Client: Which surface of the target does this nanobody cover? The target is a cytoplasmic protein from Moraxella, perhaps only one domain of it.
Target sequence: MKSYPIFELKALHGLCTNHRNLLKKYQQCACFHCLTYFDYSDIQKEDWIDNNDTALCPYCGIDAVLPNDFNNLIEENLLKTMQKYFFS
Starting nanobody: QVQLVESGGGLVQAGDSLRLSCAASGRTDSINAMAWFRQAPGKEREFVAAIIWKYGVTYYADSVRGRFTISKDNAKNTVNLRMNSLKSEDTAIYYCAATVSDYRREGNPGTKEVYWGQGTQVTVSS

Structure prediction before any mutation:
């Protein structure tokens, strides 16, 4: 199993805020805090922050939601690597 | 396989600006991210800035945030680093790096390979 470069993880972290348009575009979401995959429609009205532009995970409440169509997000190892790096 | 060639380095004075470029060739259709690193004499190579190719999101080291800008140009195979308000501590060899998906497909775990350029010298005199 190969590691991911830290600079890539840090840049990808920028996709977990102000991302409502991306989440709506791809419809599929993943949380790198609780490792849950879910649909855009699972995100309730009260789960939006930052002027309704940033999603909180509807399952764990953390602002760690990524759109499920950026580079290797479907790959479970990336999601777990981000969990480990950011939430130890 | 990806090859990276940096250009734009040189000798400048403190307060000056400089623009580095990194041209990628080879299997560039699988580039995920590009980044700049630097190494000063006697120090470890350190991260400077990165950009995610598909989305354009960027990340900067604290020491350069607000002074340096990473961007990609219209060719999409070139990344630039615009360096403003240069300081003597910015003196270093600057390296371009790229990550590529080794295989992008459904069901195969992605493996990232990192490719490096040969570096370009930036020297900032007082």
């Amino acid at each position: 199993m190969k590691s991911y470069p830290i600079f890539e993880l840090k840049a990808l972290h920028g996709l977990c805020t102000n991302h409502r348009n991306l989440l709506k575009k791809y419809q599929q979401c993943a949380c790198f805090h609780c490792l849950t995959y879910f649909d855009y429609s699972d995100i309730q009205k009260e789960d939006w922050i930052d002027n309704n532009d940033t999603a909180l995970c509807p399952y764990c409440g953390i602002d760690a939601v990524l759109p499920n169509d950026f580079n290797n997000l479907i790959e479970e190892n990336l999601l777990k690597t981000m969990q480990k790096y950011f939430f130890s | 396989q990806v090859q990276l060639v940096e250009s734009g380095g040189g000798l400048v004075q403190a307060g000056d600006s400089l623009r580095l470029s990194c041209a990628a060739s080879g299997r560039t259709d699988s580039i995920n991210a590009m980044a700049w690193f630097r190494q000063a004499p006697g120090k470890e190579r350190e991260f400077v800035a990165a950009i995610i190719w598909k989305y354009g999101v960027t990340y900067y080291a604290d020491s350069v945030r607000g002074r340096f800008t990473i961007s990609k140009d219209n060719a999409k195979n070139t990344v630039n680093l615009r360096m403003n308000s240069l300081k003597s501590e910015d003196t270093a060899i600057y390296y371009c790096a790229a990550t590529v998906s080794d295989y992008r497909r459904e069901g195969n775990p992605g493996t990232k390979e990192v490719y490096w350029g040969q570096g370009t010298q930036v020297t900032v005199s007082s």

Consultant: Mostly one helix and the loop leading into it. Phe7, Ala11, Leu12 and Leu15 of the target offer a greasy strip, joined by Tyr26 from a neighbouring helix. Charged Glu8 and Lys10 lie along it, Lys2, Tyr4 and Pro5 sit in the leading loop, and Asp69 is in a loop at the far side. In the starting model, the binder's CDR1, CDR2 and two framework phenylalanines cover the strip, while CDR3 reaches the leading loop. These structures, and every verdict on whether a mutation helps or hurts, come from computation, not from experiment.

Client: Ala35 is in CDR1. What is A35Q likely to do to binding?

Consultant: Likely diminish it, by a large predicted margin, so Ala35 stays. Ala35 rests against the target's Phe7. With Gln35 the model finds no dependable placement, perhaps because a longer, polar side chain suits an aromatic neighbour poorly.

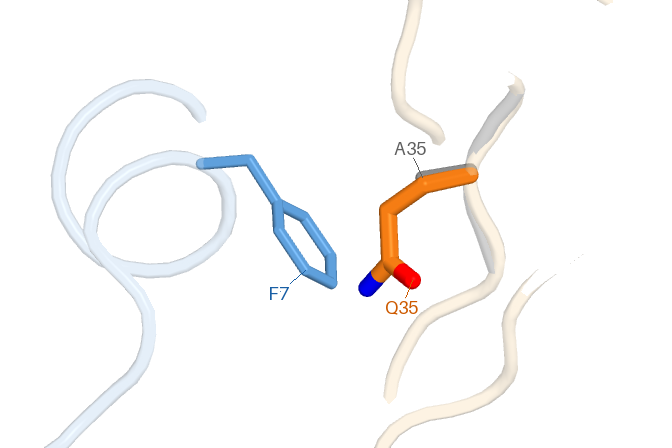
A35Q beside the target's Phe7, with the old side chain in gray, the new one in orange and the target in blue; the mutant is laid onto the earlier design's pose. The close-ups each come from a single predicted structure, whose polar contacts are dashed; the text follows the consensus of the predictions, so the two can differ.

Client: If I52L+T111W were made, in CDR2 and CDR3, would binding to the target suffer?

Consultant: Yes, binding is predicted to suffer, and the pair is dropped. Ile52 touches the target's Ala11 and Leu12, and Thr111 touches Lys2; the double mutant has no reliable pose from which to read new contacts. Leucine is as greasy as isoleucine, so the contacts don't say which mutation is to blame.

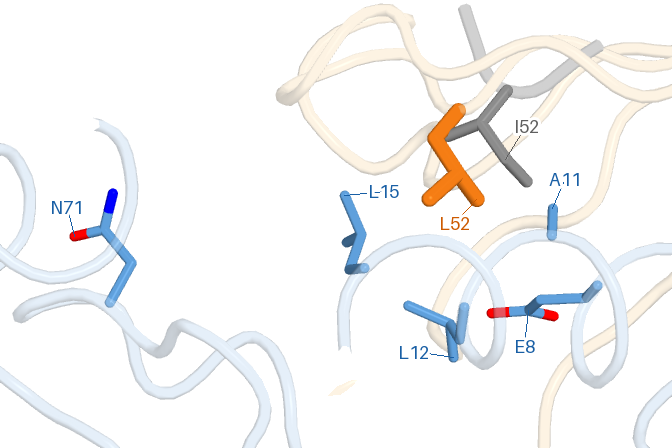
I52L near the target's Glu8, Ala11, Leu12, Leu15 and Asn71.

Client: Does Y55T+G110L reduce the binder's affinity for the target?

Consultant: Yes, the prediction is a large reduction, and neither mutation is kept. Tyr55 in CDR2 lies on the target's Leu15 and Tyr26, whereas Gly110 in CDR3 has no steady contact. The mutant's position on the target is uncertain. Losing the aromatic ring at 55 is a plausible cause, but Leu110 can't be cleared.

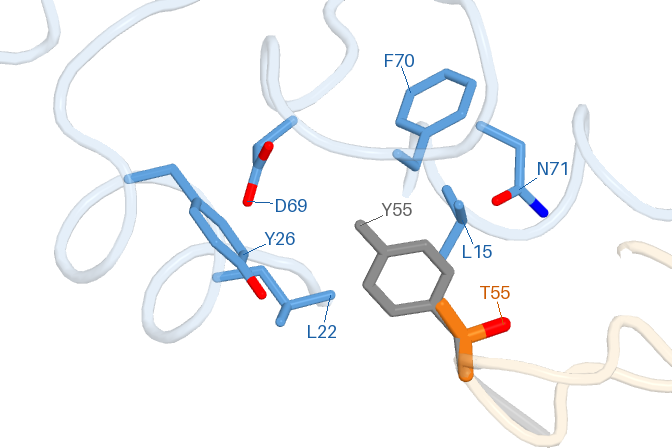
Y55T, laid onto the earlier design's pose, near the target's Leu15, Leu22, Tyr26, Asp69, Phe70 and Asn71.

Client: Following K54S+Y55F, both in CDR2, how does the binder compare with the best design so far?

Consultant: It is predicted to bind far better, so both mutations are carried forward. Lys54 made a salt bridge with the target's Asp69; Ser54 replaces it with a hydrogen bond and close contact. Phe55 keeps Leu15 and Tyr26 and adds Pro67, Asn68, Asp69 and Leu73. A ring without a hydroxyl probably suits these greasy neighbours, though the two effects can't be separated.

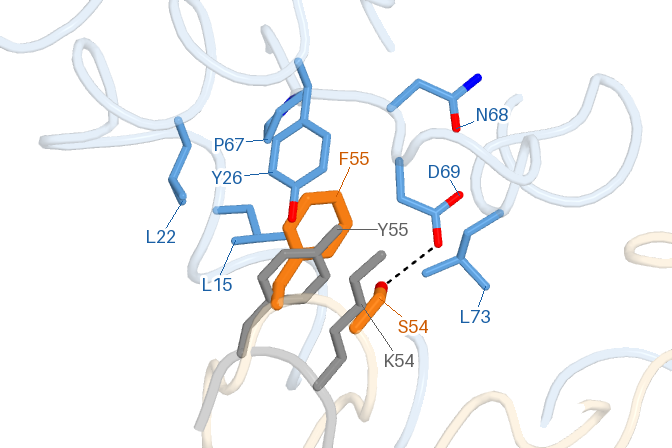
K54S+Y55F near the target's Leu15, Leu22, Tyr26, Pro67, Asn68, Asp69 and Leu73.

Client: Sorry for my English, but I want to ask: after the Y59S mutation in CDR2, is the binding to the target going down?

Consultant: Yes, it goes down a long way in the prediction, and Tyr59 remains. Tyr59 lies over the target's Lys10 and Ala11 and hydrogen-bonds to Lys10. Serine is probably too small to cover them, and the model no longer places the binder with confidence.

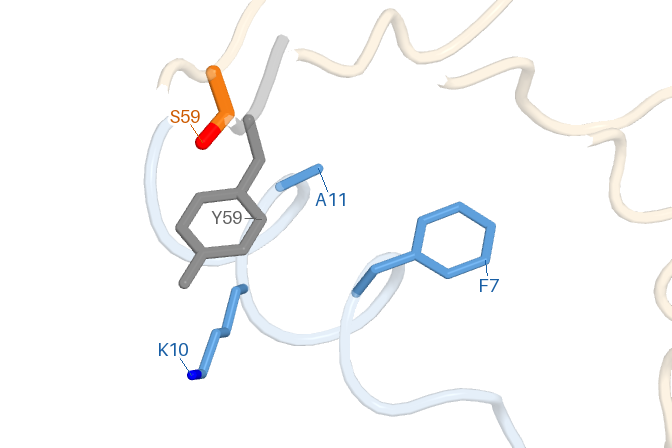
Y59S near the target's Phe7, Lys10 and Ala11.

Client: What is I52Y likely to do to binding?

Consultant: Likely diminish it, and strongly, so Ile52 stays. It now touches the target's Glu8 as well as Ala11 and Leu12. No trustworthy pose emerges with Tyr52; the larger, more polar side chain may simply not fit there.

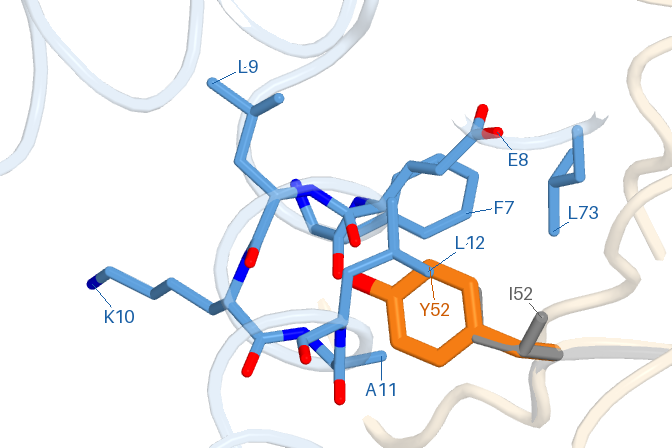
I52Y, laid onto the earlier design's pose, near the target's Glu8, Ala11 and Leu12.

Client: If F55S+K112S were made, would binding to the target suffer?

Consultant: Yes, by a large predicted margin, and the best design so far is unchanged. Phe55 covers a broad patch from Leu15 to Leu73 of the target, and Lys112 in CDR3 touches Ser3 and Tyr4. The mutant's pose is unsettled. Serine can't replace an aromatic ring's greasy surface, which may explain much of the loss, but Ser112 came with it.

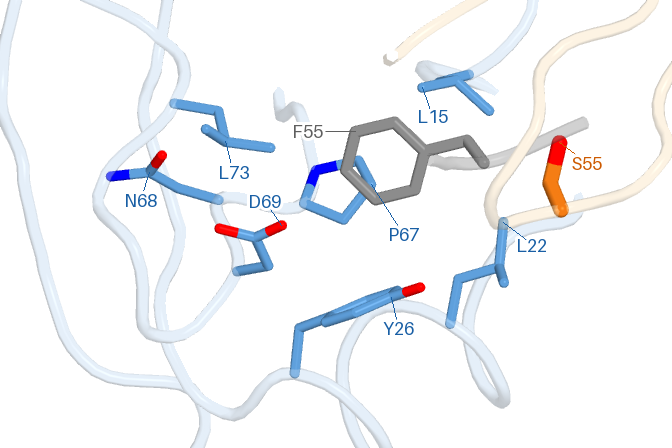
F55S near the target's Leu15, Leu22, Tyr26, Pro67, Asn68, Asp69 and Leu73.

Client: Does D102L+K112G, both in CDR3, reduce the binder's affinity for the target?

Consultant: No, it is predicted to raise it, and both mutations are carried forward. Asp102 had no steady contact, while Leu102 lies against the target's Tyr4, a plausible greasy match. Lys112 touched Ser3 and Tyr4; Gly112 keeps only a light brush with Ser3. Elsewhere, Asn32 gains a hydrogen bond to Glu8 and Phe55 reaches Leu22. The credit belongs to the pair.

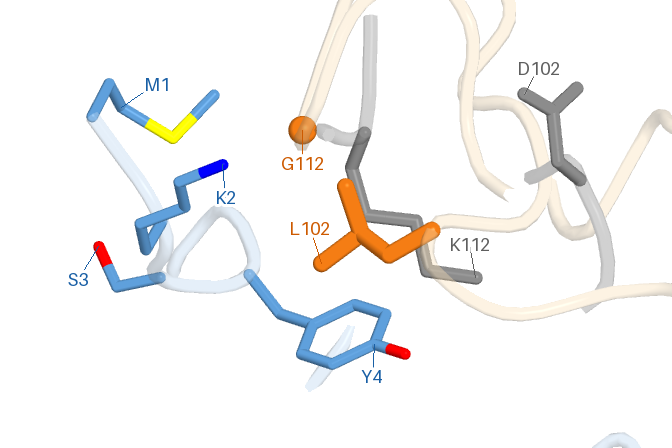
D102L+K112G near the target's Met1, Lys2, Ser3 and Tyr4.

Client: Following F55Y+E113T, how does the binder compare with the best design so far?

Consultant: It is predicted to bind much worse, so Phe55 and Glu113 stay. Tyr55 gains a hydrogen bond to the backbone of the target's Pro67 and touches Leu12 and Ile74, but loses Leu22, Asn68 and Asp69. Ser54 also lets go of Asp69. Residue 113 has no steady contact either way, so the tyrosine is the likelier culprit, its added polarity perhaps being unwelcome here.

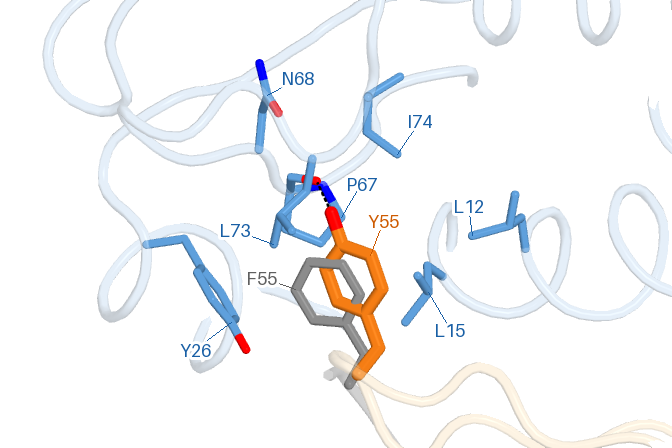
F55Y near the target's Leu12, Leu15, Tyr26, Pro67, Asn68, Leu73 and Ile74.

Client: Sorry for my English again: after the S54R mutation, is the binding to the target going down?

Consultant: Yes, sharply, according to the prediction, and Ser54 is retained. Arg54 swaps the hydrogen bond to the target's Asp69 for a salt bridge and adds contact with Leu73. Meanwhile Asn32 loses Glu8 and Leu73, and Phe55 loses Leu22. The bulkier arginine may disturb these neighbours, at a cost that the opposite charges don't repay.

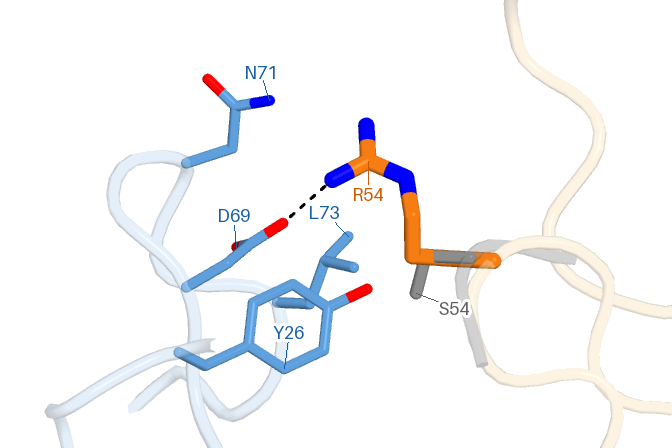
S54R near the target's Tyr26, Asp69, Asn71 and Leu73.

Client: What is Y103M+R104S, in CDR3, likely to do to binding?

Consultant: Likely diminish it, so neither mutation is kept. Tyr103 has no steady contact with the target and Arg104 only grazes Asn72; their replacements have none. The visible changes are in CDR1 and CDR2: Ser54 loses Asp69 and Asn32 loses Leu73, while Ile52, Ser54 and Phe55 pick up Glu8, Leu73 and Leu12 respectively. These mixed shifts don't clearly explain the predicted loss.

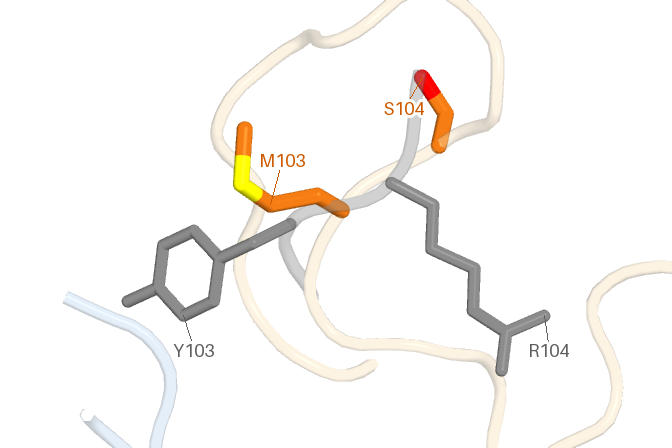
Y103M+R104S, with the old binder laid onto the new pose and no target residue close enough to be drawn.

Client: If A33Q+Y59L were made, in CDR1 and CDR2, would binding to the target suffer?

Consultant: Yes, the predicted drop is large, and both original residues stay. Ala33 touches the target's Glu8, and Tyr59 covers Lys10 and Ala11. The mutant's pose can't be relied on. Gln33 is bulkier and Leu59 lacks the aromatic ring; either could contribute.

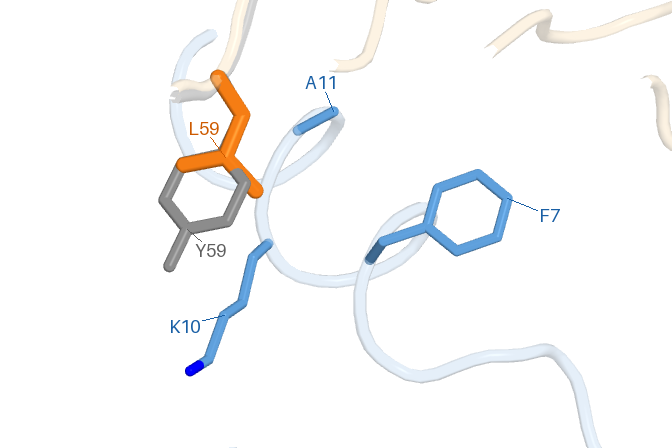
Y59L, laid onto the earlier design's pose, near the target's Phe7, Lys10 and Ala11.

Client: Does T99S, in CDR3, reduce the binder's affinity for the target?

Consultant: No, it is predicted to raise it, and Ser99 is carried forward. Like Thr99, it touches the target's Pro5 and Phe7 and hydrogen-bonds to Glu8, but it also rests against Glu8. Asn32 and Ile52 gain contact with Glu8 too, and Ala97 with Phe7. The slightly smaller side chain may allow a closer fit.

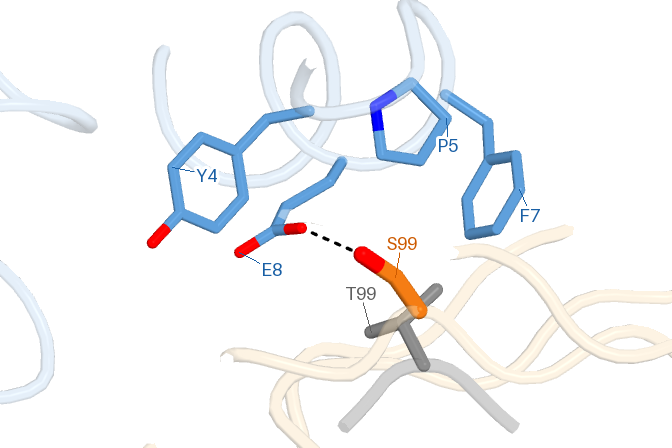
T99S near the target's Tyr4, Pro5, Phe7 and Glu8.

Client: Following V57F+Y59W, both in CDR2, how does the binder compare with the best design so far?

Consultant: It is predicted to bind far worse, and the pair is dropped. Phe57 keeps Val57's contacts with the target's Gly14 and Leu15 and adds Ala11; Trp59 still covers Lys10 and Ala11. But Ala50 loses Phe7 and Ser54 loses Asp69. The added bulk may push neighbours out of place, with no telling which mutation matters more.

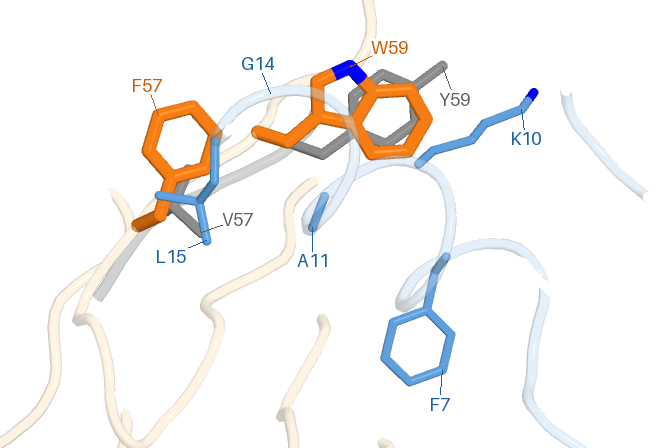
V57F+Y59W near the target's Phe7, Lys10, Ala11, Gly14 and Leu15.

Client: Sorry for my English: after the Y59N+G112S mutations, is the binding to the target going down?

Consultant: Yes, the prediction has it going down, so Tyr59 and Gly112 stay. Asn59 keeps the target's Ala11 but loses Lys10. Ser112 gains hydrogen bonds to Ser3 and firmer contact with Tyr4, yet Ala97 loses Phe7, Ser101 its hydrogen bond to Tyr4, and Gly110 a backbone hydrogen bond to Glu75. The smaller, non-aromatic Asn59 probably covers the helix less well.

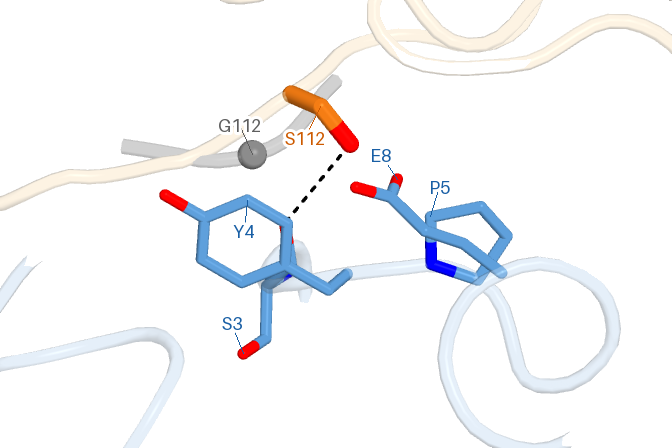
G112S near the target's Ser3, Tyr4, Pro5 and Glu8.

Client: What is S101R+R104N, in CDR3, likely to do to binding?

Consultant: Likely diminish it, by a wide margin, so neither is adopted. Arg101 keeps the hydrogen bond to the target's Tyr4 but not the close contact. Arg104 now touches Leu73 and Glu75, and Asn104 touches nothing steadily. Gly110 also loses its backbone hydrogen bond to Glu75. Removing a positive charge beside Glu75 may hurt, though Arg101 shares the suspicion.

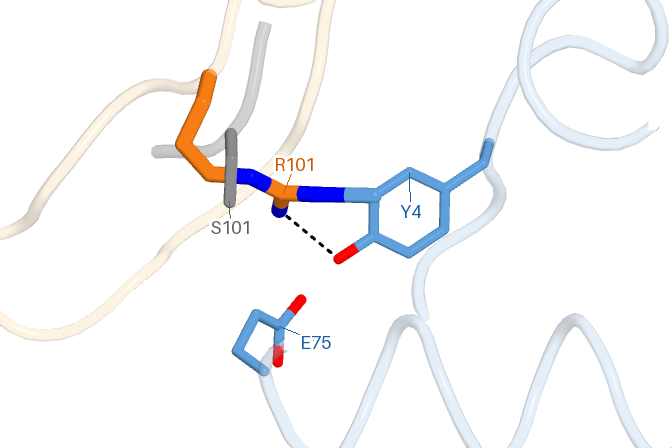
S101R near the target's Tyr4 and Glu75.

Client: If S101I+G110N were made, would binding to the target suffer?

Consultant: Yes, it is predicted to suffer, and the best design so far stands. Ile101 touches the target's Lys2 and Tyr4 but can't keep Ser101's hydrogen bond to Tyr4. Asn110 loses Gly110's backbone hydrogen bonds to Glu75 and Asn77. Asn32 also leaves Glu8, and Ala97 leaves Phe7. These lost polar contacts fit the result without singling out one mutation.

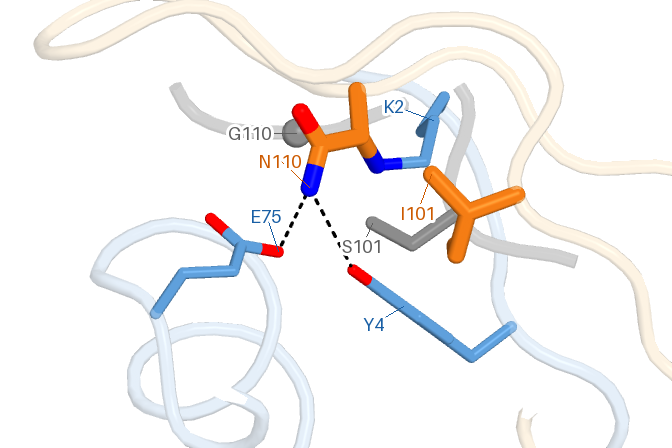
S101I+G110N near the target's Lys2, Tyr4 and Glu75.

Client: Does S101Y+P109E reduce the binder's affinity for the target?

Consultant: Yes, it is predicted to reduce it, and neither mutation is kept. Tyr101 still touches the target's Tyr4 but without the hydrogen bond. Pro109 lightly meets Glu75, Glu76 and Asn77; Glu109 has no steady contact, perhaps because its negative charge is unwelcome beside two glutamates. Gly110's backbone hydrogen bonds and Ala97's contact with Phe7 go as well.

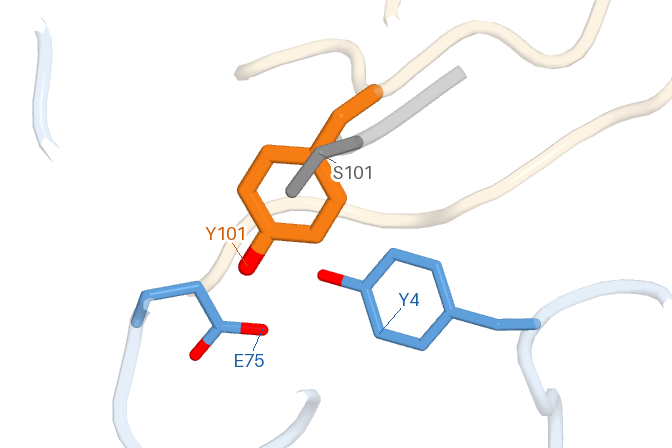
S101Y near the target's Tyr4 and Glu75.

Client: Which design is the overall best, then?

Consultant: The one carrying K54S, Y55F, T99S, D102L and K112G, predicted to bind far better than the start.
Final nanobody: QVQLVESGGGLVQAGDSLRLSCAASGRTDSINAMAWFRQAPGKEREFVAAIIWSFGVTYYADSVRGRFTISKDNAKNTVNLRMNSLKSEDTAIYYCAASVSLYRREGNPGTGEVYWGQGTQVTVSS

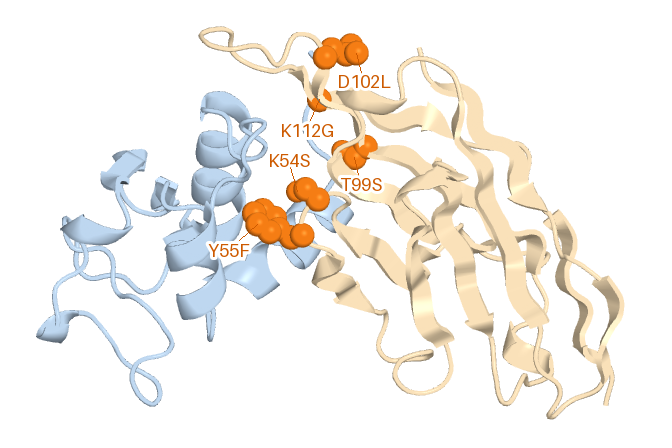
The whole final complex, with the target in pale blue, the binder in pale orange and the side chains that differ from the start as orange spheres.

Client: What does this target want from a binder?

Consultant: The predictions favor a snug, largely greasy CDR2. Position 55 wants phenylalanine, over Leu15, Tyr26, Pro67 and Leu73 of the target; tyrosine, threonine and serine all fare worse, though each came with a partner. Position 52 wants isoleucine: tyrosine fails alone, leucine in a pair. Position 59 wants tyrosine over Lys10 and Ala11: serine fails alone, and leucine, tryptophan and asparagine fail in pairs. At 54, small, polar serine suits Asp69 better than arginine does.

Near Phe7 and Glu8, small residues are favored: alanine at 35, serine at 99 and, less certainly, alanine at 33. In CDR3, serine at 101 outdoes arginine, isoleucine and tyrosine, all tried in pairs, and Gly110 looks worth keeping for its backbone hydrogen bonds. Leu102 and Gly112 help as a pair. What to avoid is bulk in the tight spots, lost aromatic cover at 55 and 59, and trusting one new contact, even a salt bridge, when its neighbours let go.